The target is precorrin-2 dehydrogenase from Fusobacterium.

Target sequence: MANKFFPVSIDLNNKNVLIIGAGKIALRKTETLLNYNCNITVITKDILEEKFLELEKNNRIKIFKNQKFEEKFLENIFLVIAATDNEVLNKNISQLCMSKNVLVNNITSKDDMNVRFASIYEKDDIQIAISANANPKKAVEIKNKIKNIFEK

Starting nanobody binder, numbered sequentially along the chain: QVQLVESGGGLVQPGGSLRLSCAASGIDFSNNYMGWYRQAPGKQRELVARSYPASGPTYADSVKGRFTISRDNDKSTVYLQMNSLKPEDTAVYYCNIEYGDNDSSEIDESWGQGTQVTVSS

A model of the two together, with the target as the first chain:
């Protein structure tokens, strides 16, 4: 079988990332991206995780509140994360992004996206990315085994 | 099997200090949210402090400036340093981990059994 997702490292330095949604999963994606020097914008109807407000106050992210997603928001965007609790909306966002060759991760699908995140273990100057074909629990299990080996 | 074991509670006079510890097993700390909650008799459990991997911690307004959360990822342990304790801080303190990974669309959580903190003269 041919694999759909080719593992690579992507340069996020000064890239514009758009996150659509502000729930628990959106916050986790945001927190991960804070480890990289990228420009994070969040668009949401409601802020469900209050941590987003603290991140905005500290100038770590930009938020457009009470805002529906519109195609114009894709201008100059490198990576989109479709992270609402609405599966149909996330699919529509993903399909639009892919039609425009914009990178997109979709939190409510395993295949309606052109970017899949990996489980990441970092120690010192080593970065290990683990993907188990859309089985994140297996990827985390392997990450924990690797951690145990490296930190004995 | 994620397990959380709290320690460090006890009886202390007003103005005193305590350091709570929460040791976790079966989970990697690096991408997980760790926190301390408390529940006084007859009240709902409330957030006290929460540690985030990439950004700074958050605190309840009632403990800002007095409590400090910290984590040691190598020891899989989160700490709560409690200074200038007041009778109003009397509660059972619970450790919480909310876990997910950057490749996951699911969020789970685990709770410790709790450790009693009593501030009384």

All structures and binding outcomes here are computed predictions, not laboratory measurements.

## Design 1

Problem: Do the binder changes S55F and N102I weaken or strengthen binding?

Solution: Neither; predicted binding is steady. In CDR2, F55 gives up serine's hydrogen bonds to target E31 and K51 and rests against those residues and L27, L34 and L55. In CDR3, I102 loses a hydrogen bond to target A118 but gains contact with F117. Nonpolar contact may offset the lost bonds. The starting design remains the current lead.

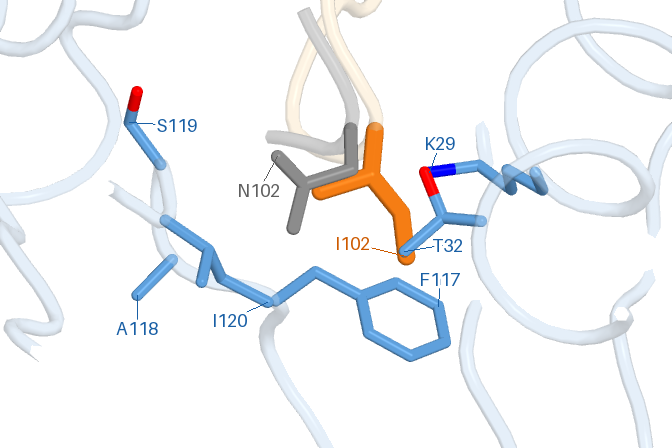
N102I near target K29, T32, F117 and A118, with the old side chain gray, the new one orange and target residues blue. Each close-up shows one of several predicted models, with close polar atoms joined by dashes; some don't hold up in repeat predictions, and the text doesn't count them.

## Design 2

Problem: What's the likely effect of D28S with Y52G?

Solution: Likely a large loss in binding. In the current lead, D28 in CDR1 forms a salt bridge with target K147, and Y52 in CDR2 lies against target E31 and K51. The variant cannot be placed reliably on the target. Losing the charge, the ring or both could be responsible, and neither change is kept.

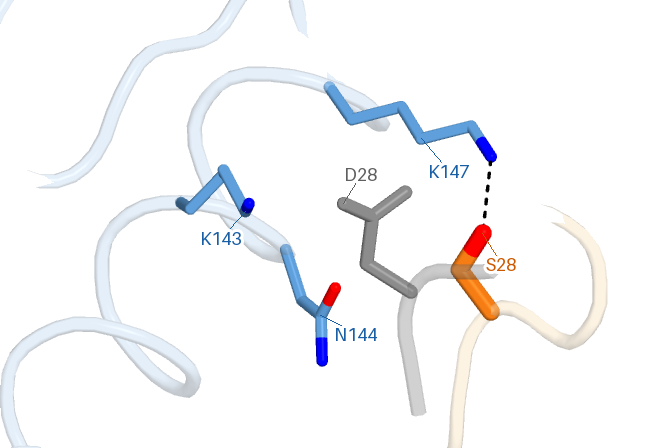
D28S with target K143, N144 and K147.

## Design 3

Problem: Would the variant with N31G and E98D outcompete the current lead?

Solution: No, it is predicted to lose badly. Binder N31 in CDR1 makes a backbone hydrogen bond to target R28, while E98 in CDR3 forms salt bridges with target K24 and R28. The variant has no dependable binding geometry. The shorter aspartate may fall short of its partners, or glycine may loosen CDR1. Both are dropped.

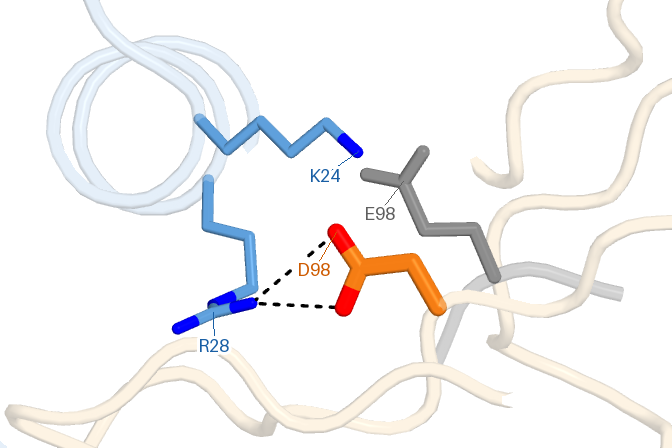
E98D with target K24 and R28.

## Design 4

Problem: What's the effect of P53F on predicted binding?

Solution: Positive. Proline at this CDR2 position only grazes target E31. Phenylalanine settles against target E31 and T32 and adds a backbone hydrogen bond to E31. The ring probably covers more of the helix, and replacing proline also frees a backbone NH. Although binder Y33 loses its hydrogen bond to target L27, this design becomes the current lead.

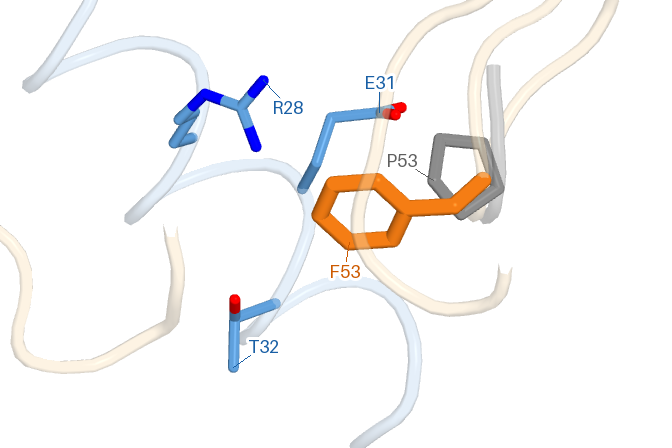
P53F with target R28, E31 and T32.

## Design 5

Problem: True or false: S55N with N102I strengthens binding.

Solution: False; predicted binding gets weaker. Binder N55 reaches target R60 and L55 but lacks serine's side-chain hydrogen bonds to E31 and K51. I102 again trades its bond to target A118 for nonpolar contact, and binder F53 loses its backbone bond to E31. The thinner network around E31 may explain the drop, though neither change is isolated. The current lead stands.

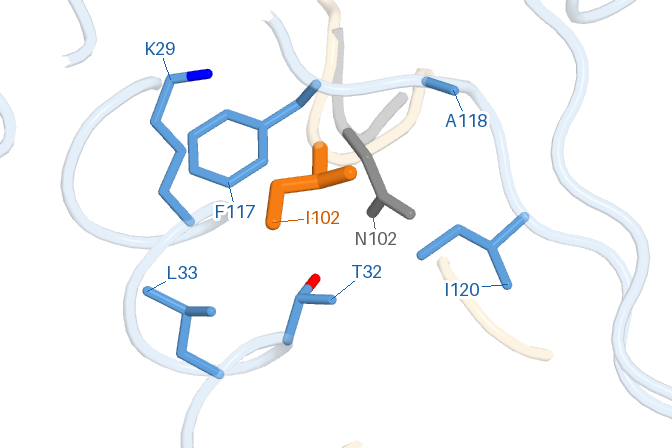
N102I with target K29, T32, L33, F117 and A118.

## Design 6

Problem: Does A54G weaken or strengthen binding?

Solution: Neither, according to the prediction. Glycine keeps this CDR2 position's backbone hydrogen bond to target E31 and loses only alanine's close contact with the same residue. The methyl group therefore seems to contribute little. The current lead keeps A54.

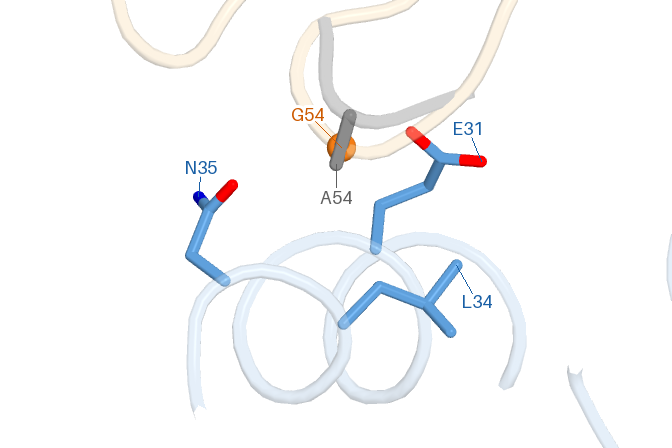
A54G with target E31, L34 and N35.

## Design 7

Problem: What's the likely effect of G100K with S104F?

Solution: Likely no real change in binding. Both CDR3 positions have only slight target contact in the current lead. Now K100 lies along target R28, and F104 meets target K110, R116, A134 and P136. However, binder D101 loses its hold on target S119, and lysine brings positive charge beside an arginine. These costs may cancel the added contact, and neither change is kept.

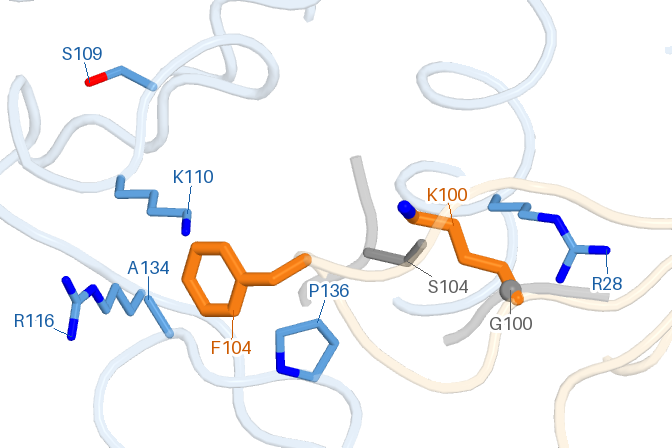
S104F and G100K with target R28, K110, R116, A134 and P136.

## Design 8

Problem: Would the variant with Y33I and N102Y outcompete the current lead?

Solution: Plausibly not; they look evenly matched. In CDR1, Y33 rests on target L27, R28 and E31, whereas I33 only brushes L27 and R28. Binder Y102 keeps the backbone bond to target K29 and gains contact with F117, but loses the bond to A118. Either the ring at 33 is dispensable or Y102 makes up for it. The current lead is unchanged.

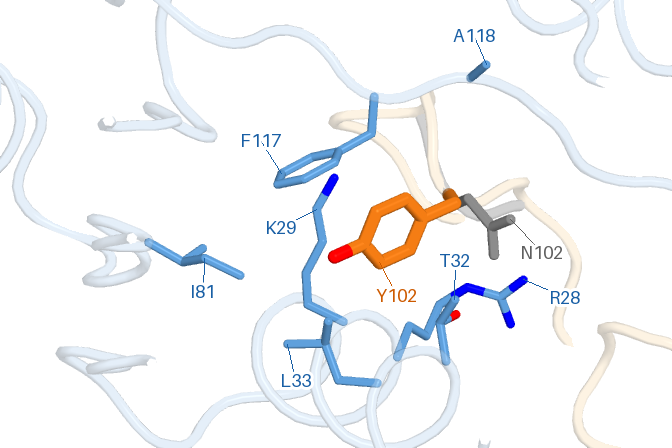
N102Y with target K29, T32, F117 and A118.

## Design 9

Problem: How does Y52Q affect predicted binding?

Solution: Negatively. Glutamine still touches target E31 and K51, as tyrosine does, but nearby binder S55 loses its hydrogen bond to K51. A flat, rigid ring may organize this part of CDR2 better than a flexible side chain can. Y52 stays.

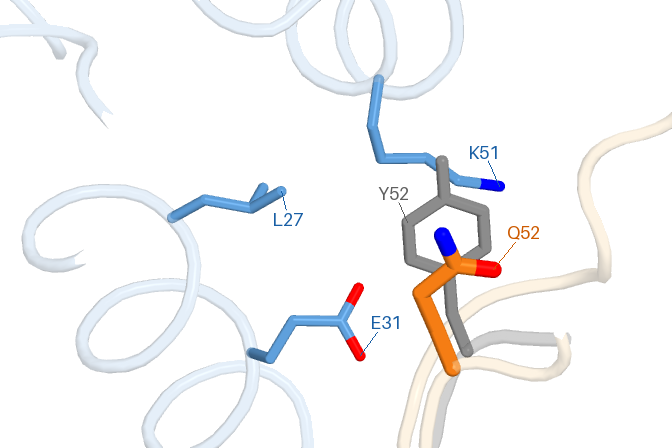
Y52Q with target L27, E31 and K51.

## Design 10

Problem: True or false: Y52E with A54R strengthens binding.

Solution: False; predicted binding is far weaker. Binder Y52 and A54 both sit against target E31 in the current lead, but the variant finds no convincing placement. Glutamate would remove the ring and put like charge beside E31, while arginine might crowd the helix. The blame cannot be divided, and both changes are discarded.

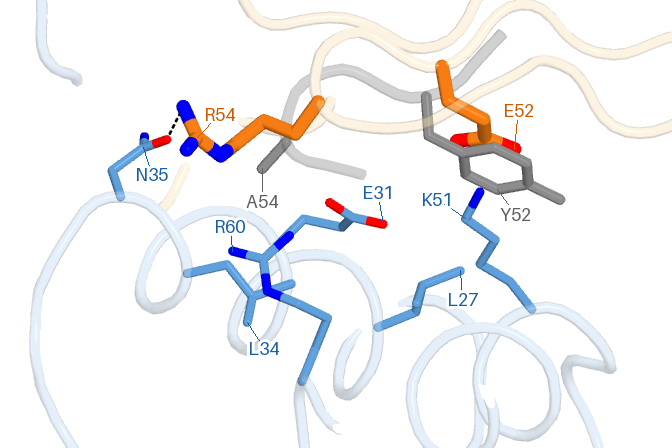
A54R and Y52E with target E31, L34, N35 and K51.

## Design 11

Problem: Do Y52H and G100E weaken or strengthen binding?

Solution: Neither; modelled binding holds level. Binder H52 preserves contact with target E31 and K51 and adds a hydrogen bond to E31, consistent with a ring suiting this position. E100 gains a salt bridge with target K29, but binder D101 loses its bridge to target K143, so the gains and losses may balance. Neither change is carried forward.

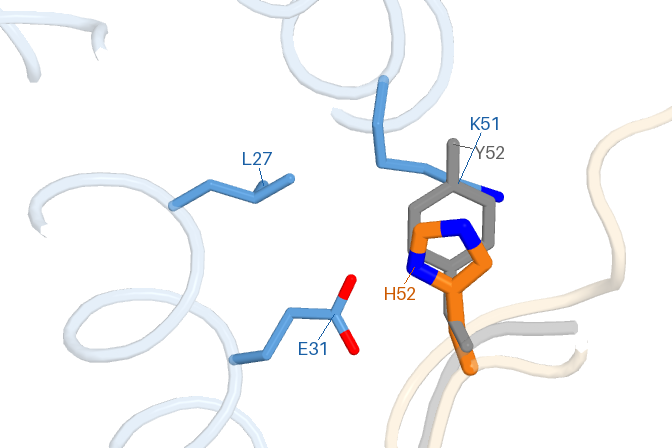
Y52H with target L27, E31 and K51.

## Design 12

Problem: What's the likely effect of Y33F with S105N?

Solution: Likely a gain in binding. Binder F33 keeps tyrosine's contacts with target L27, R28 and E31. In CDR3, where S105 hardly reaches the target, N105 leans on target I107 and hydrogen-bonds to its backbone. Binder T58 also gains a bond to target E54. The longer polar side chain at 105 is a plausible contributor, but the changes are only tested together. Both enter the current lead.

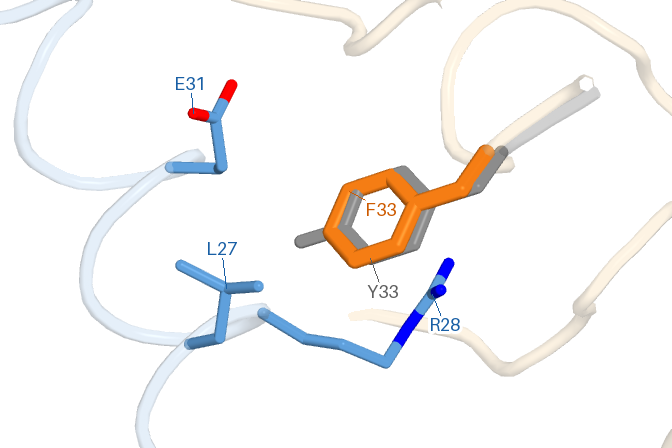
Y33F with target L27, R28 and E31.

## Design 13

Problem: Would the variant with F33I and E106K outcompete the current lead?

Solution: Yes, it is predicted to. Binder I33 loses the ring's contacts with target L27, R28 and E31 and makes no lasting replacements. In CDR3, E106 only skims target K137, whereas K106 rests on P136. CDR1 gains hydrogen bonds from G26 to target N144 and from N31 to target I120, although binder E98 lets go of R28. The binder may be settling differently, and neither change can be credited alone. This becomes the current lead.

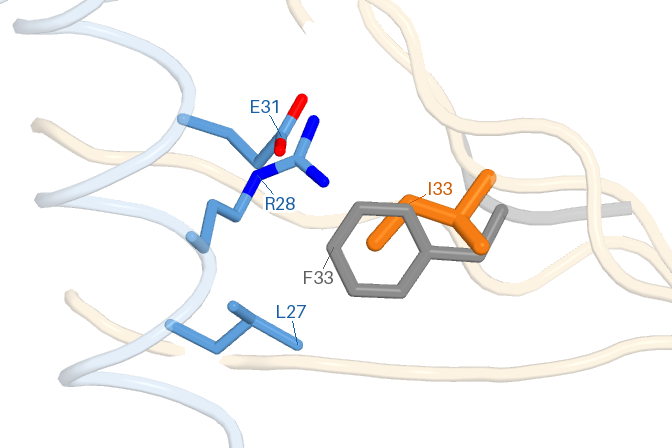
F33I with target L27, R28 and E31.

## Design 14

Problem: What's the effect of S55F with I107V on predicted binding?

Solution: Negative, and strongly so. Binder F55 again swaps hydrogen bonds to target E31 and K51 for nonpolar contact. The smaller V107 in CDR3 still touches target K24 and I25. Binder G26 and D28 lose contacts with target N144, Y121 and K147, though D101 regains others. Since S55F is tolerated in design 1, the cause may be I107V or a poorer fit of F55 in this background. Neither is kept.

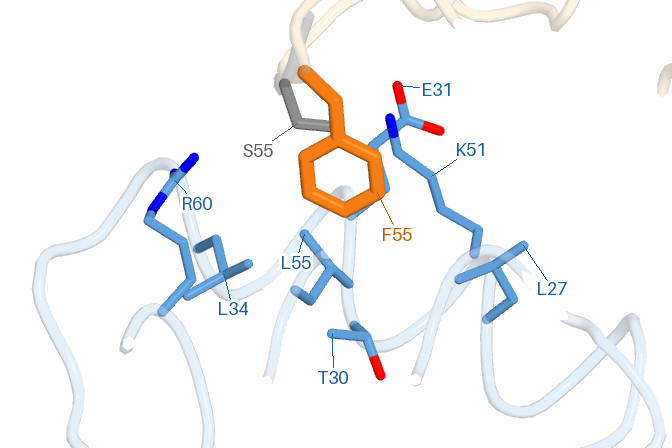
S55F with target L27, E31, L34, K51 and L55.

## Design 15

Problem: True or false: F53L strengthens binding.

Solution: False; binding is expected to weaken. Leucine keeps the backbone hydrogen bond to target E31 but touches R28 in place of T32. Binder G26 and D28 again lose their contacts with target N144, Y121 and K147, despite new polar contacts from D28 and T58. The aromatic ring appears to seat the binder better, so F53 stays.

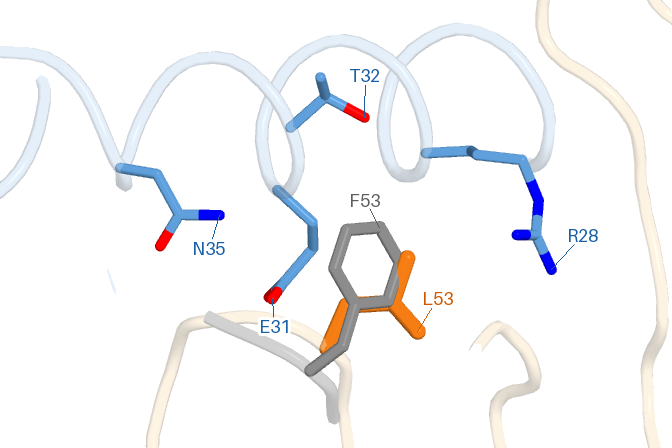
F53L with target R28, E31 and T32.

## Design 16

Problem: Does K106L weaken or strengthen binding?

Solution: Neither; the prediction is about the same. Leucine rests on target P136 just as lysine does, suggesting that this contact relies on the side chain's hydrocarbon portion more than on positive charge. The current lead keeps K106.

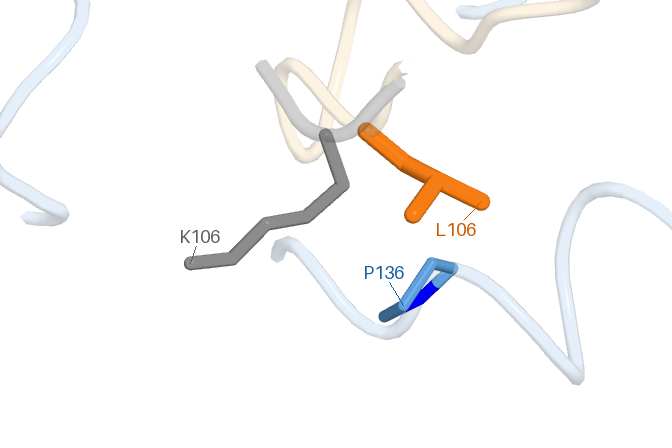
K106L with target P136.

## What this target wants

Design 13 is the best overall and is predicted to bind far better than the start. It carries Y33I, P53F, S105N and E106K.

Final sequence: QVQLVESGGGLVQPGGSLRLSCAASGIDFSNNIMGWYRQAPGKQRELVARSYFASGPTYADSVKGRFTISRDNDKSTVYLQMNSLKPEDTAVYYCNIEYGDNDSNKIDESWGQGTQVTVSS

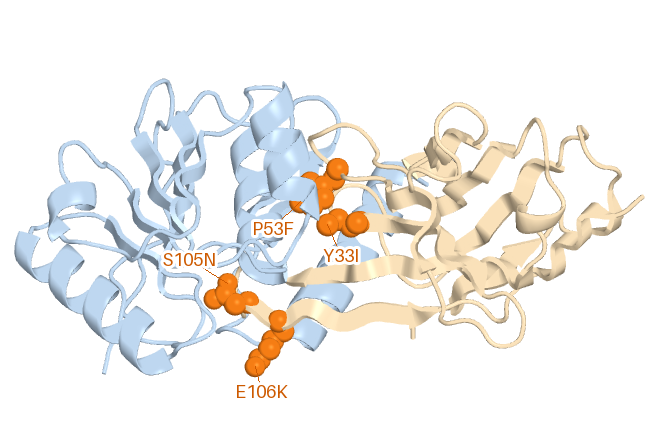
The whole final complex, with the target pale blue, the binder pale orange and side chains that differ from the start as orange spheres.

The predictions favor a CDR2 that fits closely around target E31, T32 and K51. The clearest preferences, each supported by a single change, are for aromatic rings at binder 52 and 53. Backbone hydrogen bonds from binder 53 to 56 complete this patch, along with the small polar side chain of S55.

Elsewhere, the favored design meets basic target residues with acidic ones: binder D28 by K147, E98 at K24 and D103 at R116. Binder N105 and I107 cover target I25, while lysine or leucine at 106 suits target P136. Position 33 needs no ring in this design, and position 54 tolerates glycine.

The predictions argue against glutamine at 52 and against leucine or proline at 53. The largest predicted losses come from pairs, so the warnings apply to the combinations: D28S with Y52G, N31G with E98D, Y52E with A54R, and S55F with I107V. Extra contact alone, as at 100 and 104, does not ensure a predicted gain when existing hydrogen bonds are lost.